Engineer: The target is the RNase III domain of ribonuclease 3 from Spiroplasma citri: LKAFFKQYHVFIKERQYYLEALTHNSYANEHNLSYTYQRMEFLGDAILAKEISLYLFLSFPDKNEGEITNLRSKIVREGTLAELVRRMNWAPFLLLGKGEIKTKGYEKNRILADIYESMIAALYLDLG

The starting nanobody, numbered sequentially, is: QVQLVESGGGLVQAGGSLRLSCAASGSTSSILITGWYRQAPGKQRELVAVILFNGLTEYADSVEGRSTISSDNAKNTVYLQLSSLKPEDTAVYYCNALTSFFSRLLEAARYWGQGTQVTVSS

Structure prediction before any mutation:
């Protein structure tokens, strides 16, 4: 994980944010943890929406609000975010409980999309 | 790290067509969006078209209907087909790769090619 961010000249400072962002509810239950990625996902959803909105606003100054809203929805949907996680190879770091591993939770689009958002929140909290 | 090399520019008569190529090398699987930009003399660089890693495309209004962006993932190459060219399309065309949406990383997440000249004569 550190090696991944090093290519952007970014050093992670607080590992706990990323550990929390990668913790699925099934793992937290088995290990009696007080945290899961769910709160991080909530925050990350807002941060991602802001980043994508800014990108579209600056990139397409002649498009109206409805058009850039439609574009944003296509970018932030579950399948797209899951593919991003697969391309970044974050799935191996996901902490899943035994039952979730048996049902191949590390391949489920919903879980992968959730951790993309939670990892964005971790980056935000760690780096500002 | 990503490296981009543009090709396919040249001199063309108004009404003509050109196909620009952007060949990517390095960590190409990390590319989220490939974009074509252009800069005419004395003007700011402007977006022409983008294609996402999942095939989603979008165009600037100024070229909609006159351009097609496409990708060949096996060759790590993105194409911009320009048609019905006008003298105002004269510019240096640049390819750009974005590898992260997170703005804190944006400077390290964008990679530019050196550009290819397109000149449209009247």
């Amino acid at each position: 994980l550190k090696a991944f961010f090093k290519q952007y000249h970014v050093f992670i400072k607080e590992r706990q944010y990323y550990l929390e962002a990668l913790t699925h509810n099934s793992y937290a239950n088995e290990h009696n943890l007080s945290y899961t990625y769910q709160r991080m996902e909530f925050l990350g959803d807002a941060i991602l929406a802001k980043e994508i909105s800014l990108y579209l606003f600056l990139s397409f100054p002649d498009k109206n609000e409805g058009e850039i809203t439609n574009l944003r929805s296509k970018i932030v949907r579950e399948g797209t975010l899951a593919e991003l996680v697969r391309r970044m190879n974050w799935a191996p770091f996901l902490l899943l409980g035994k039952g979730e591993i048996k049902t191949k939770g590390y391949e489920k689009n919903r879980i992968l999309a959730d951790i993309y958002e939670s990892m964005i929140a971790a980056l935000y909290l760690d780096l500002g | 790290q990503v490296q981009l090399v543009e090709s396919g520019g040249g001199l063309v008569q108004a009404g003509g067509s050109l196909r620009l190529s952007c060949a990517a090398s390095g960590s190409t699987s990390s590319i989220l969006i490939t974009g074509w930009y252009r800069q005419a003399p004395g003007k700011q660089r402007e977006l022409v078209a983008v294609i996402l890693f999942n095939g989603l495309t979008e165009y600037a209004d100024s070229v909609e209907g006159r351009s097609t962006i496409s990708s060949d993932n096996a060759k790590n190459t993105v194409y911009l087909q320009l048609s019905s060219l006008k003298p105002e399309d004269t510019a240096v065309y640049y390819c750009n790769a974005l590898t992260s949406f997170f703005s804190r990383l944006l400077e390290a997440a964008r990679y530019w090619g050196q550009g290819t000249q397109v000149t449209v004569s009247s």

Analyst: All structures and binding effects here are computed predictions, not experimental measurements.

Engineer: What does L32E, in the binder's CDR1, do?

Analyst: It ranks far worse. Like leucine, glutamate touches target Leu84, and it adds a hydrogen bond to target Tyr116. That bond probably cannot repay the cost of burying a charge in hydrophobic surroundings.

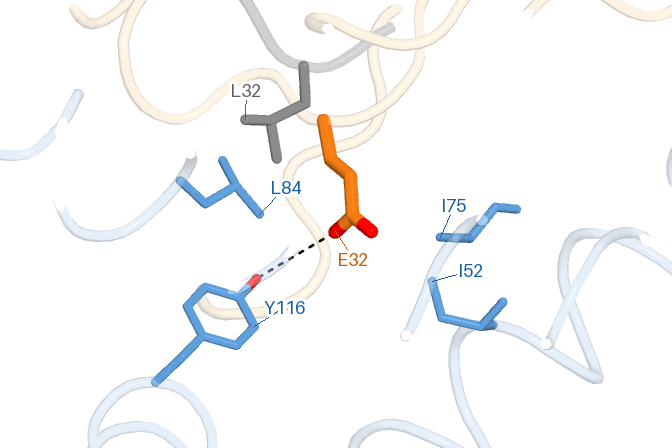
L32E, with the old side chain gray, the new one orange, and target Ile52, Ile75, Leu84 and Tyr116 blue. Throughout, dashed lines are the polar contacts of just the one model drawn; the text counts only contacts that most of the models share.

Engineer: And L32F at the same position?

Analyst: This ranks better and becomes the template, the design that further mutations build on. The ring keeps the contact with target Leu84 and also reaches Ile75, suggesting that it fills this hydrophobic patch more completely.

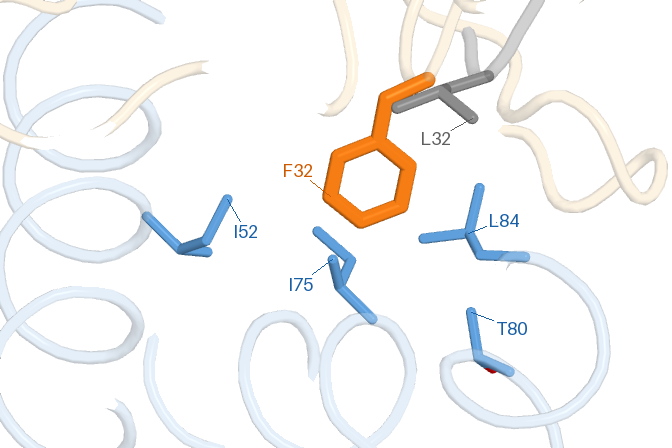
L32F beside target Ile52, Ile75, Thr80 and Leu84.

Engineer: What about T28E in CDR1 with F53N in CDR2?

Analyst: The pair is far inferior by the score. Binder Thr28 only grazes target Arg87, while Phe53 lies against target Thr80, Glu83, Leu84 and Arg87. Losing the ring is a plausible cause, but the mutant cannot be placed reliably, and neither mutation is isolated.

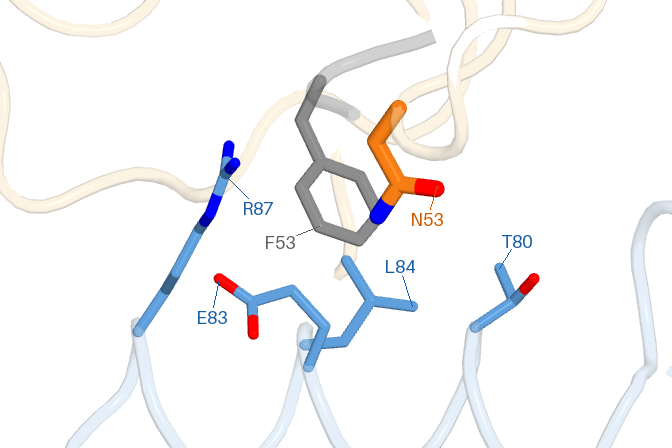
F53N with target Thr80, Glu83, Leu84 and Arg87.

Engineer: How does F53V fare alone?

Analyst: Predicted binding is weaker. Valine retains target Leu84 and Arg87 but loses Thr80 and Glu83. Although binder Asn54 gains a hydrogen bond to target Thr80, the smaller side chain seems to cover too little of this helix.

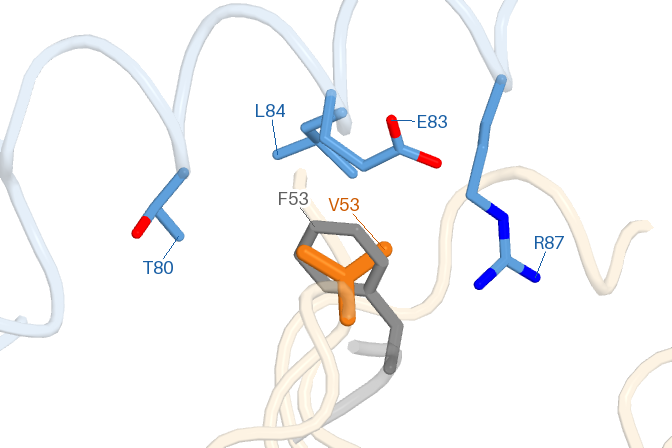
F53V against target Thr80, Glu83, Leu84 and Arg87.

Engineer: In CDR3, what comes of F102L?

Analyst: The ranking is about the same, so the template stays. Phenylalanine touches target Leu48, Glu51 and Ile52, whereas leucine meets Glu51 and Ile120. This site apparently accepts either hydrophobic side chain.

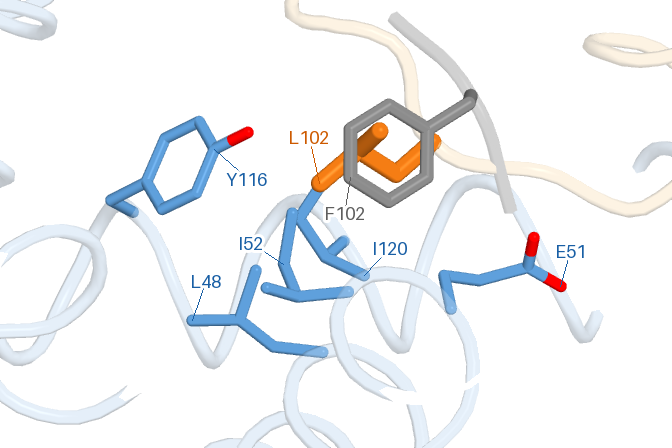
F102L among target Leu48, Glu51, Ile52, Tyr116 and Ile120.

Engineer: And L106A, further along that loop?

Analyst: Predicted binding is essentially unchanged, and the mutation is not kept. Leucine rests on target Tyr55, while alanine only brushes target Glu51. Binder Leu98 picks up Tyr55, which may compensate.

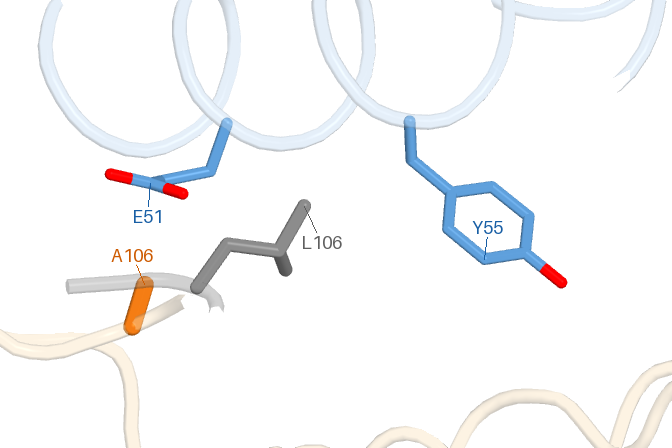
L106A near target Glu51 and Tyr55.

Engineer: Back in CDR1, what does S29N do?

Analyst: It is predicted to stabilize the complex and joins the template. Serine hydrogen-bonds to target Tyr8 and, through its backbone, to target Arg87. Asparagine keeps both bonds, nestles against Tyr8 and adds a bond to the Arg87 backbone. Its longer amide probably bridges the two more effectively.

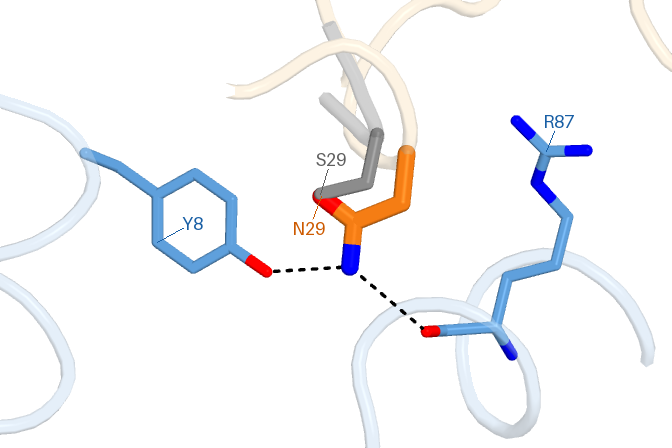
S29N with target Tyr8 and Arg87.

Engineer: This round reverses a CDR2 charge with E58K. What happens?

Analyst: It ranks about level, leaving the template as it is. The salt bridge to target Lys63 gives way to neighboring positive charges, yet lysine still lies against target Phe60, Lys63 and Leu71. That packing may matter more than the charge.

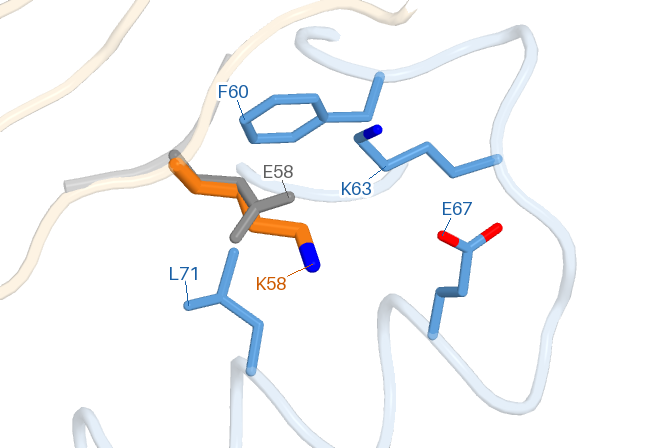
E58K beside target Phe60, Lys63, Glu67 and Leu71.

Engineer: What does F53V do now that the binder has Asn29?

Analyst: Again it ranks worse. Valine reaches target Glu83, Leu84 and Arg87 but misses Thr80, and binder Asn29 loses its hold on target Tyr8. Both templates favor the broad ring.

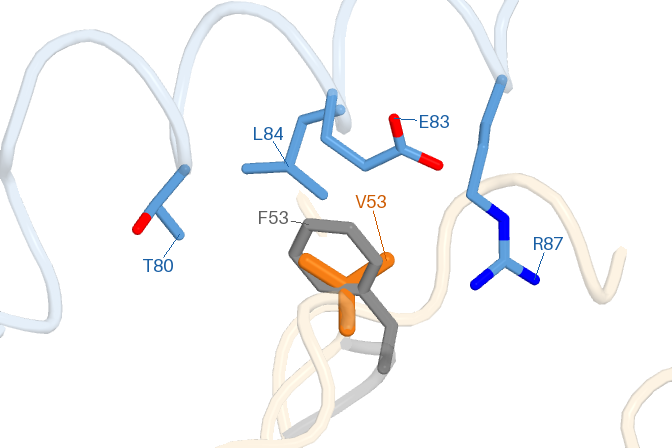
F53V near target Thr80, Glu83, Leu84 and Arg87.

Engineer: How about L52F with L56K, both in CDR2?

Analyst: Predicted binding is much weaker. Binder Phe52 keeps target Ile75 and adds Leu71. Binder Leu56 rests against target Lys74, whereas Lys56 touches Leu71 and brings a like charge near Lys74. Binder Tyr59 also loses its backbone bond to target Lys63. Repulsion, crowding or both could be responsible.

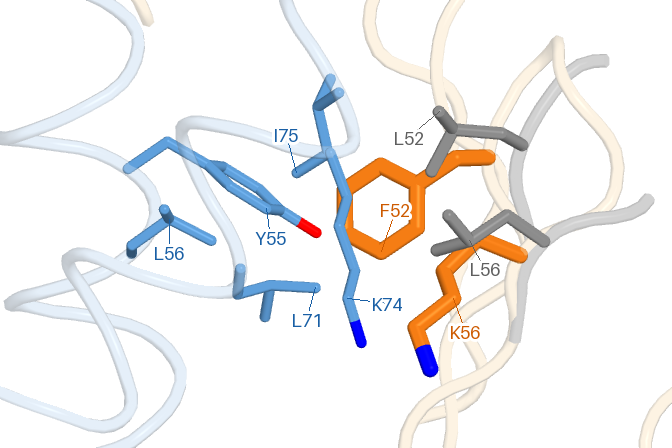
L52F and L56K with target Tyr55, Leu56, Leu71, Lys74 and Ile75.

Engineer: What about F102L together with R110S in CDR3?

Analyst: The pair is superior by the score, and both enter the template. Binder Leu102 only skims the target patch around Leu48, Glu51 and Ile52, and Ser110 gives up arginine's contact with target Tyr55. Meanwhile, binder Ser27 and Thr28 gain hydrogen bonds to target Gln7 and Arg87, respectively. The local contacts do not explain the gain. F102L alone is neutral on an earlier template, which hints at R110S or the combination.

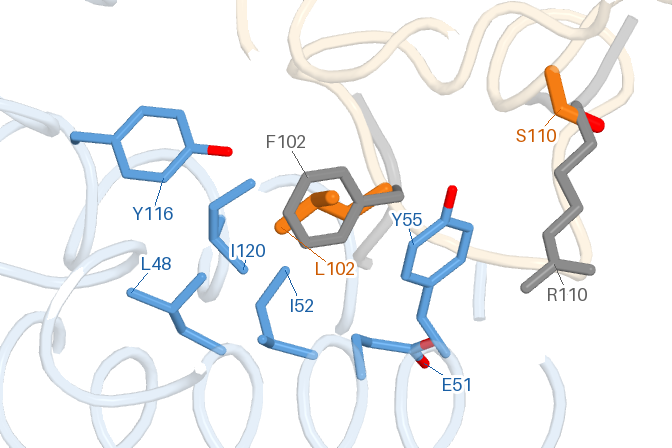
F102L and R110S with target Leu48, Glu51, Ile52, Tyr55, Tyr116 and Ile120.

Engineer: How does V50I in CDR2 compare?

Analyst: The ranking hardly moves, so valine stays. Both side chains touch target Phe60, and the extra carbon finds no new partner.

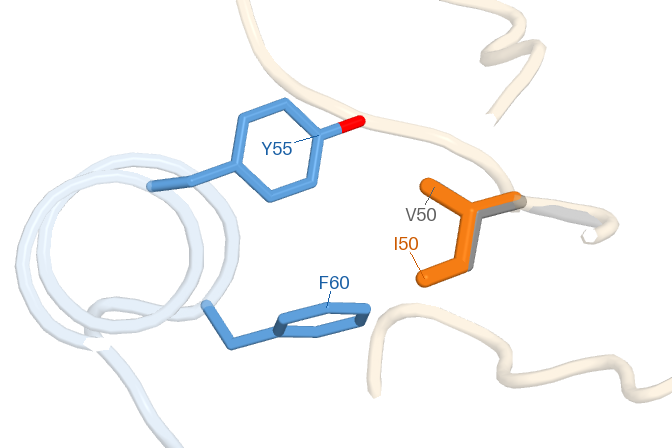
V50I beside target Tyr55 and Phe60.

Engineer: And E58R in CDR2 with A108G in CDR3?

Analyst: They rank far worse. Binder Glu58 pairs with target Lys63, and Ala108 lightly touches target Tyr8, His9 and Val10, but the mutant has no trustworthy binding geometry. Arginine's bulk or glycine's flexibility might be at fault; this round cannot separate them.

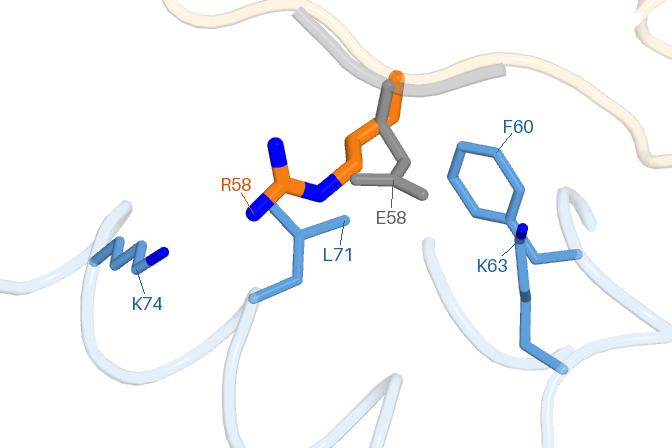
E58R with target Phe60, Lys63, Leu71 and Lys74.

Engineer: What follows from S30E in CDR1 plus R104W in CDR3?

Analyst: They are predicted to destabilize the complex greatly. Binder Glu30 gains a hydrogen bond to target Tyr8 but loses serine's contact with Met88. Binder Trp104 presses on target Glu51, which arginine only grazes. Binder Ser27 and Thr28 lose their hydrogen bonds, so CDR1 may be displaced, though either mutation could contribute.

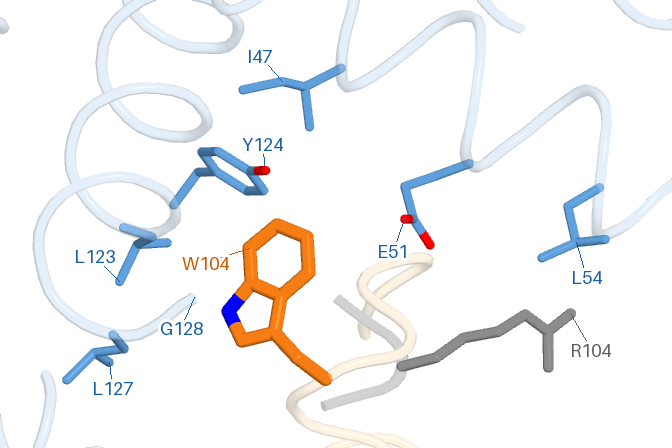
R104W among target Ile47, Glu51, Leu54, Leu123, Tyr124, Leu127 and Gly128.

Engineer: What does L56K do by itself?

Analyst: It is inferior by the score. Leucine's contact with target Lys74 disappears, and the new lysine sits near target Arg77. This basic patch appears to disfavor another positive charge, which may also explain part of the drop seen alongside L52F.

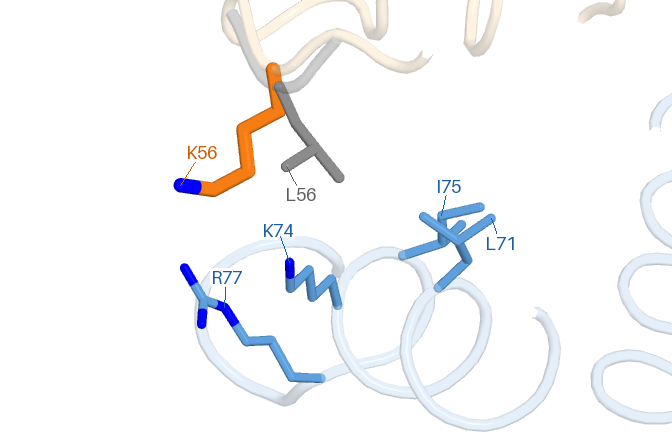
L56K near target Leu71, Lys74, Ile75 and Arg77.

Engineer: And E58H, nearby in CDR2?

Analyst: Predicted binding weakens. Histidine keeps target Phe60 and Leu71 but loses both the salt bridge and the packing with Lys63. Since lysine is tolerated here on an earlier template, lost packing is a likelier cause than lost charge.

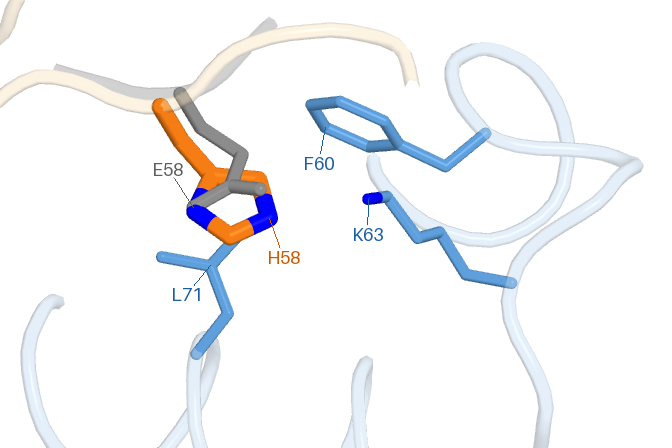
E58H beside target Phe60, Lys63 and Leu71.

Engineer: How do Y59R in CDR2 and S100N in CDR3 fare?

Analyst: Together they rank far worse. Binder Arg59 preserves the backbone bond to target Lys63. Binder Asn100 still touches target Met88 but loses serine's backbone bond to Tyr116, and binder Phe101 parts from target Val10. CDR3 may shift, but neither mutation can be blamed alone.

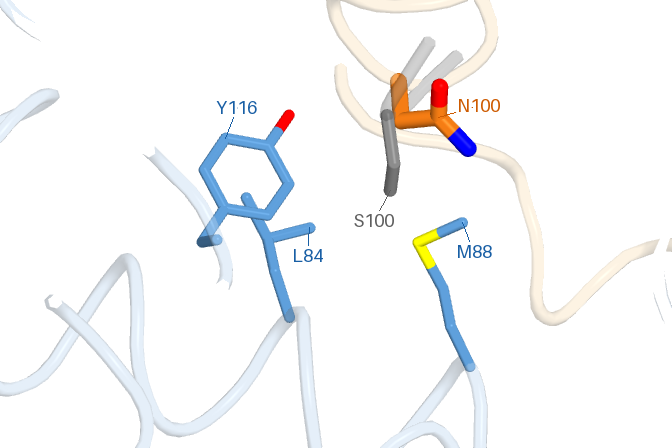
S100N with target Leu84, Met88 and Tyr116.

Engineer: What about S100Y alone?

Analyst: Predicted binding is far weaker. Tyrosine keeps target Met88 and the backbone bond to Tyr116, and even adds Leu84. However, binder Thr28 loses its bond to target Arg87, and binder Asn29 its packing with target Tyr8. The bulky ring may push CDR1 out of place.

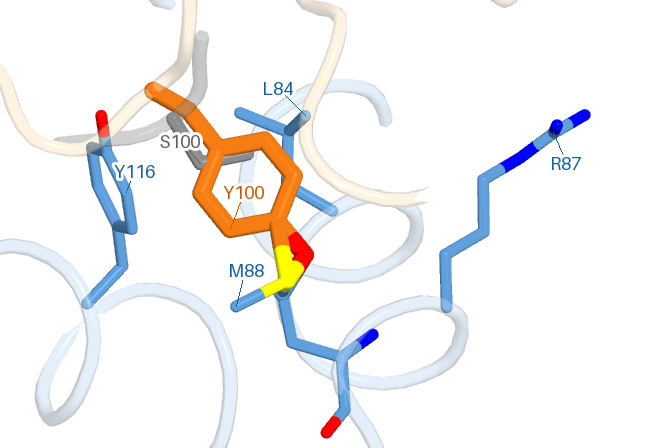
S100Y among target Leu84, Arg87, Met88 and Tyr116.

Engineer: Which design is best overall?

Analyst: The template carrying S29N, L32F, F102L and R110S ranks far better than the start, and its interface is predicted with confidence: QVQLVESGGGLVQAGGSLRLSCAASGSTNSIFITGWYRQAPGKQRELVAVILFNGLTEYADSVEGRSTISSDNAKNTVYLQLSSLKPEDTAVYYCNALTSFLSRLLEAASYWGQGTQVTVSS

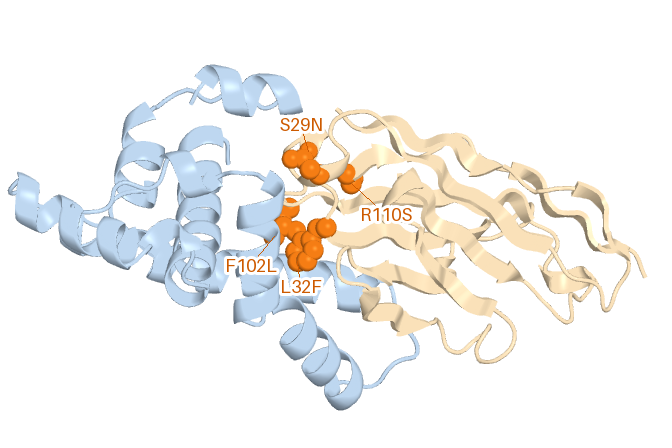
The final complex, with the target pale blue, the binder pale orange and the changed side chains as orange spheres.

Engineer: So what does this target want from a binder?

Analyst: The predictions favor aromatic rings at binder positions 32 and 53, the first against target Ile52, Ile75 and Leu84, the second across the helix from Thr80 to Arg87. They favor an amide at 29, linking target Tyr8 and Arg87, and a small residue at 100. Binder Phe101 covers target Phe5, Tyr8, Val10 and Met88, though no mutation tests it. In CDR2, leucine suits 56, and 58 seems to need a flexible side chain lying along target Phe60, Lys63 and Leu71. Binder positions 50, 102 and 106 tolerate the nonpolar swaps tried.

The predictions disfavor a negative charge at 32, a smaller residue at 53, a positive charge at 56, histidine at 58 and bulk at 100.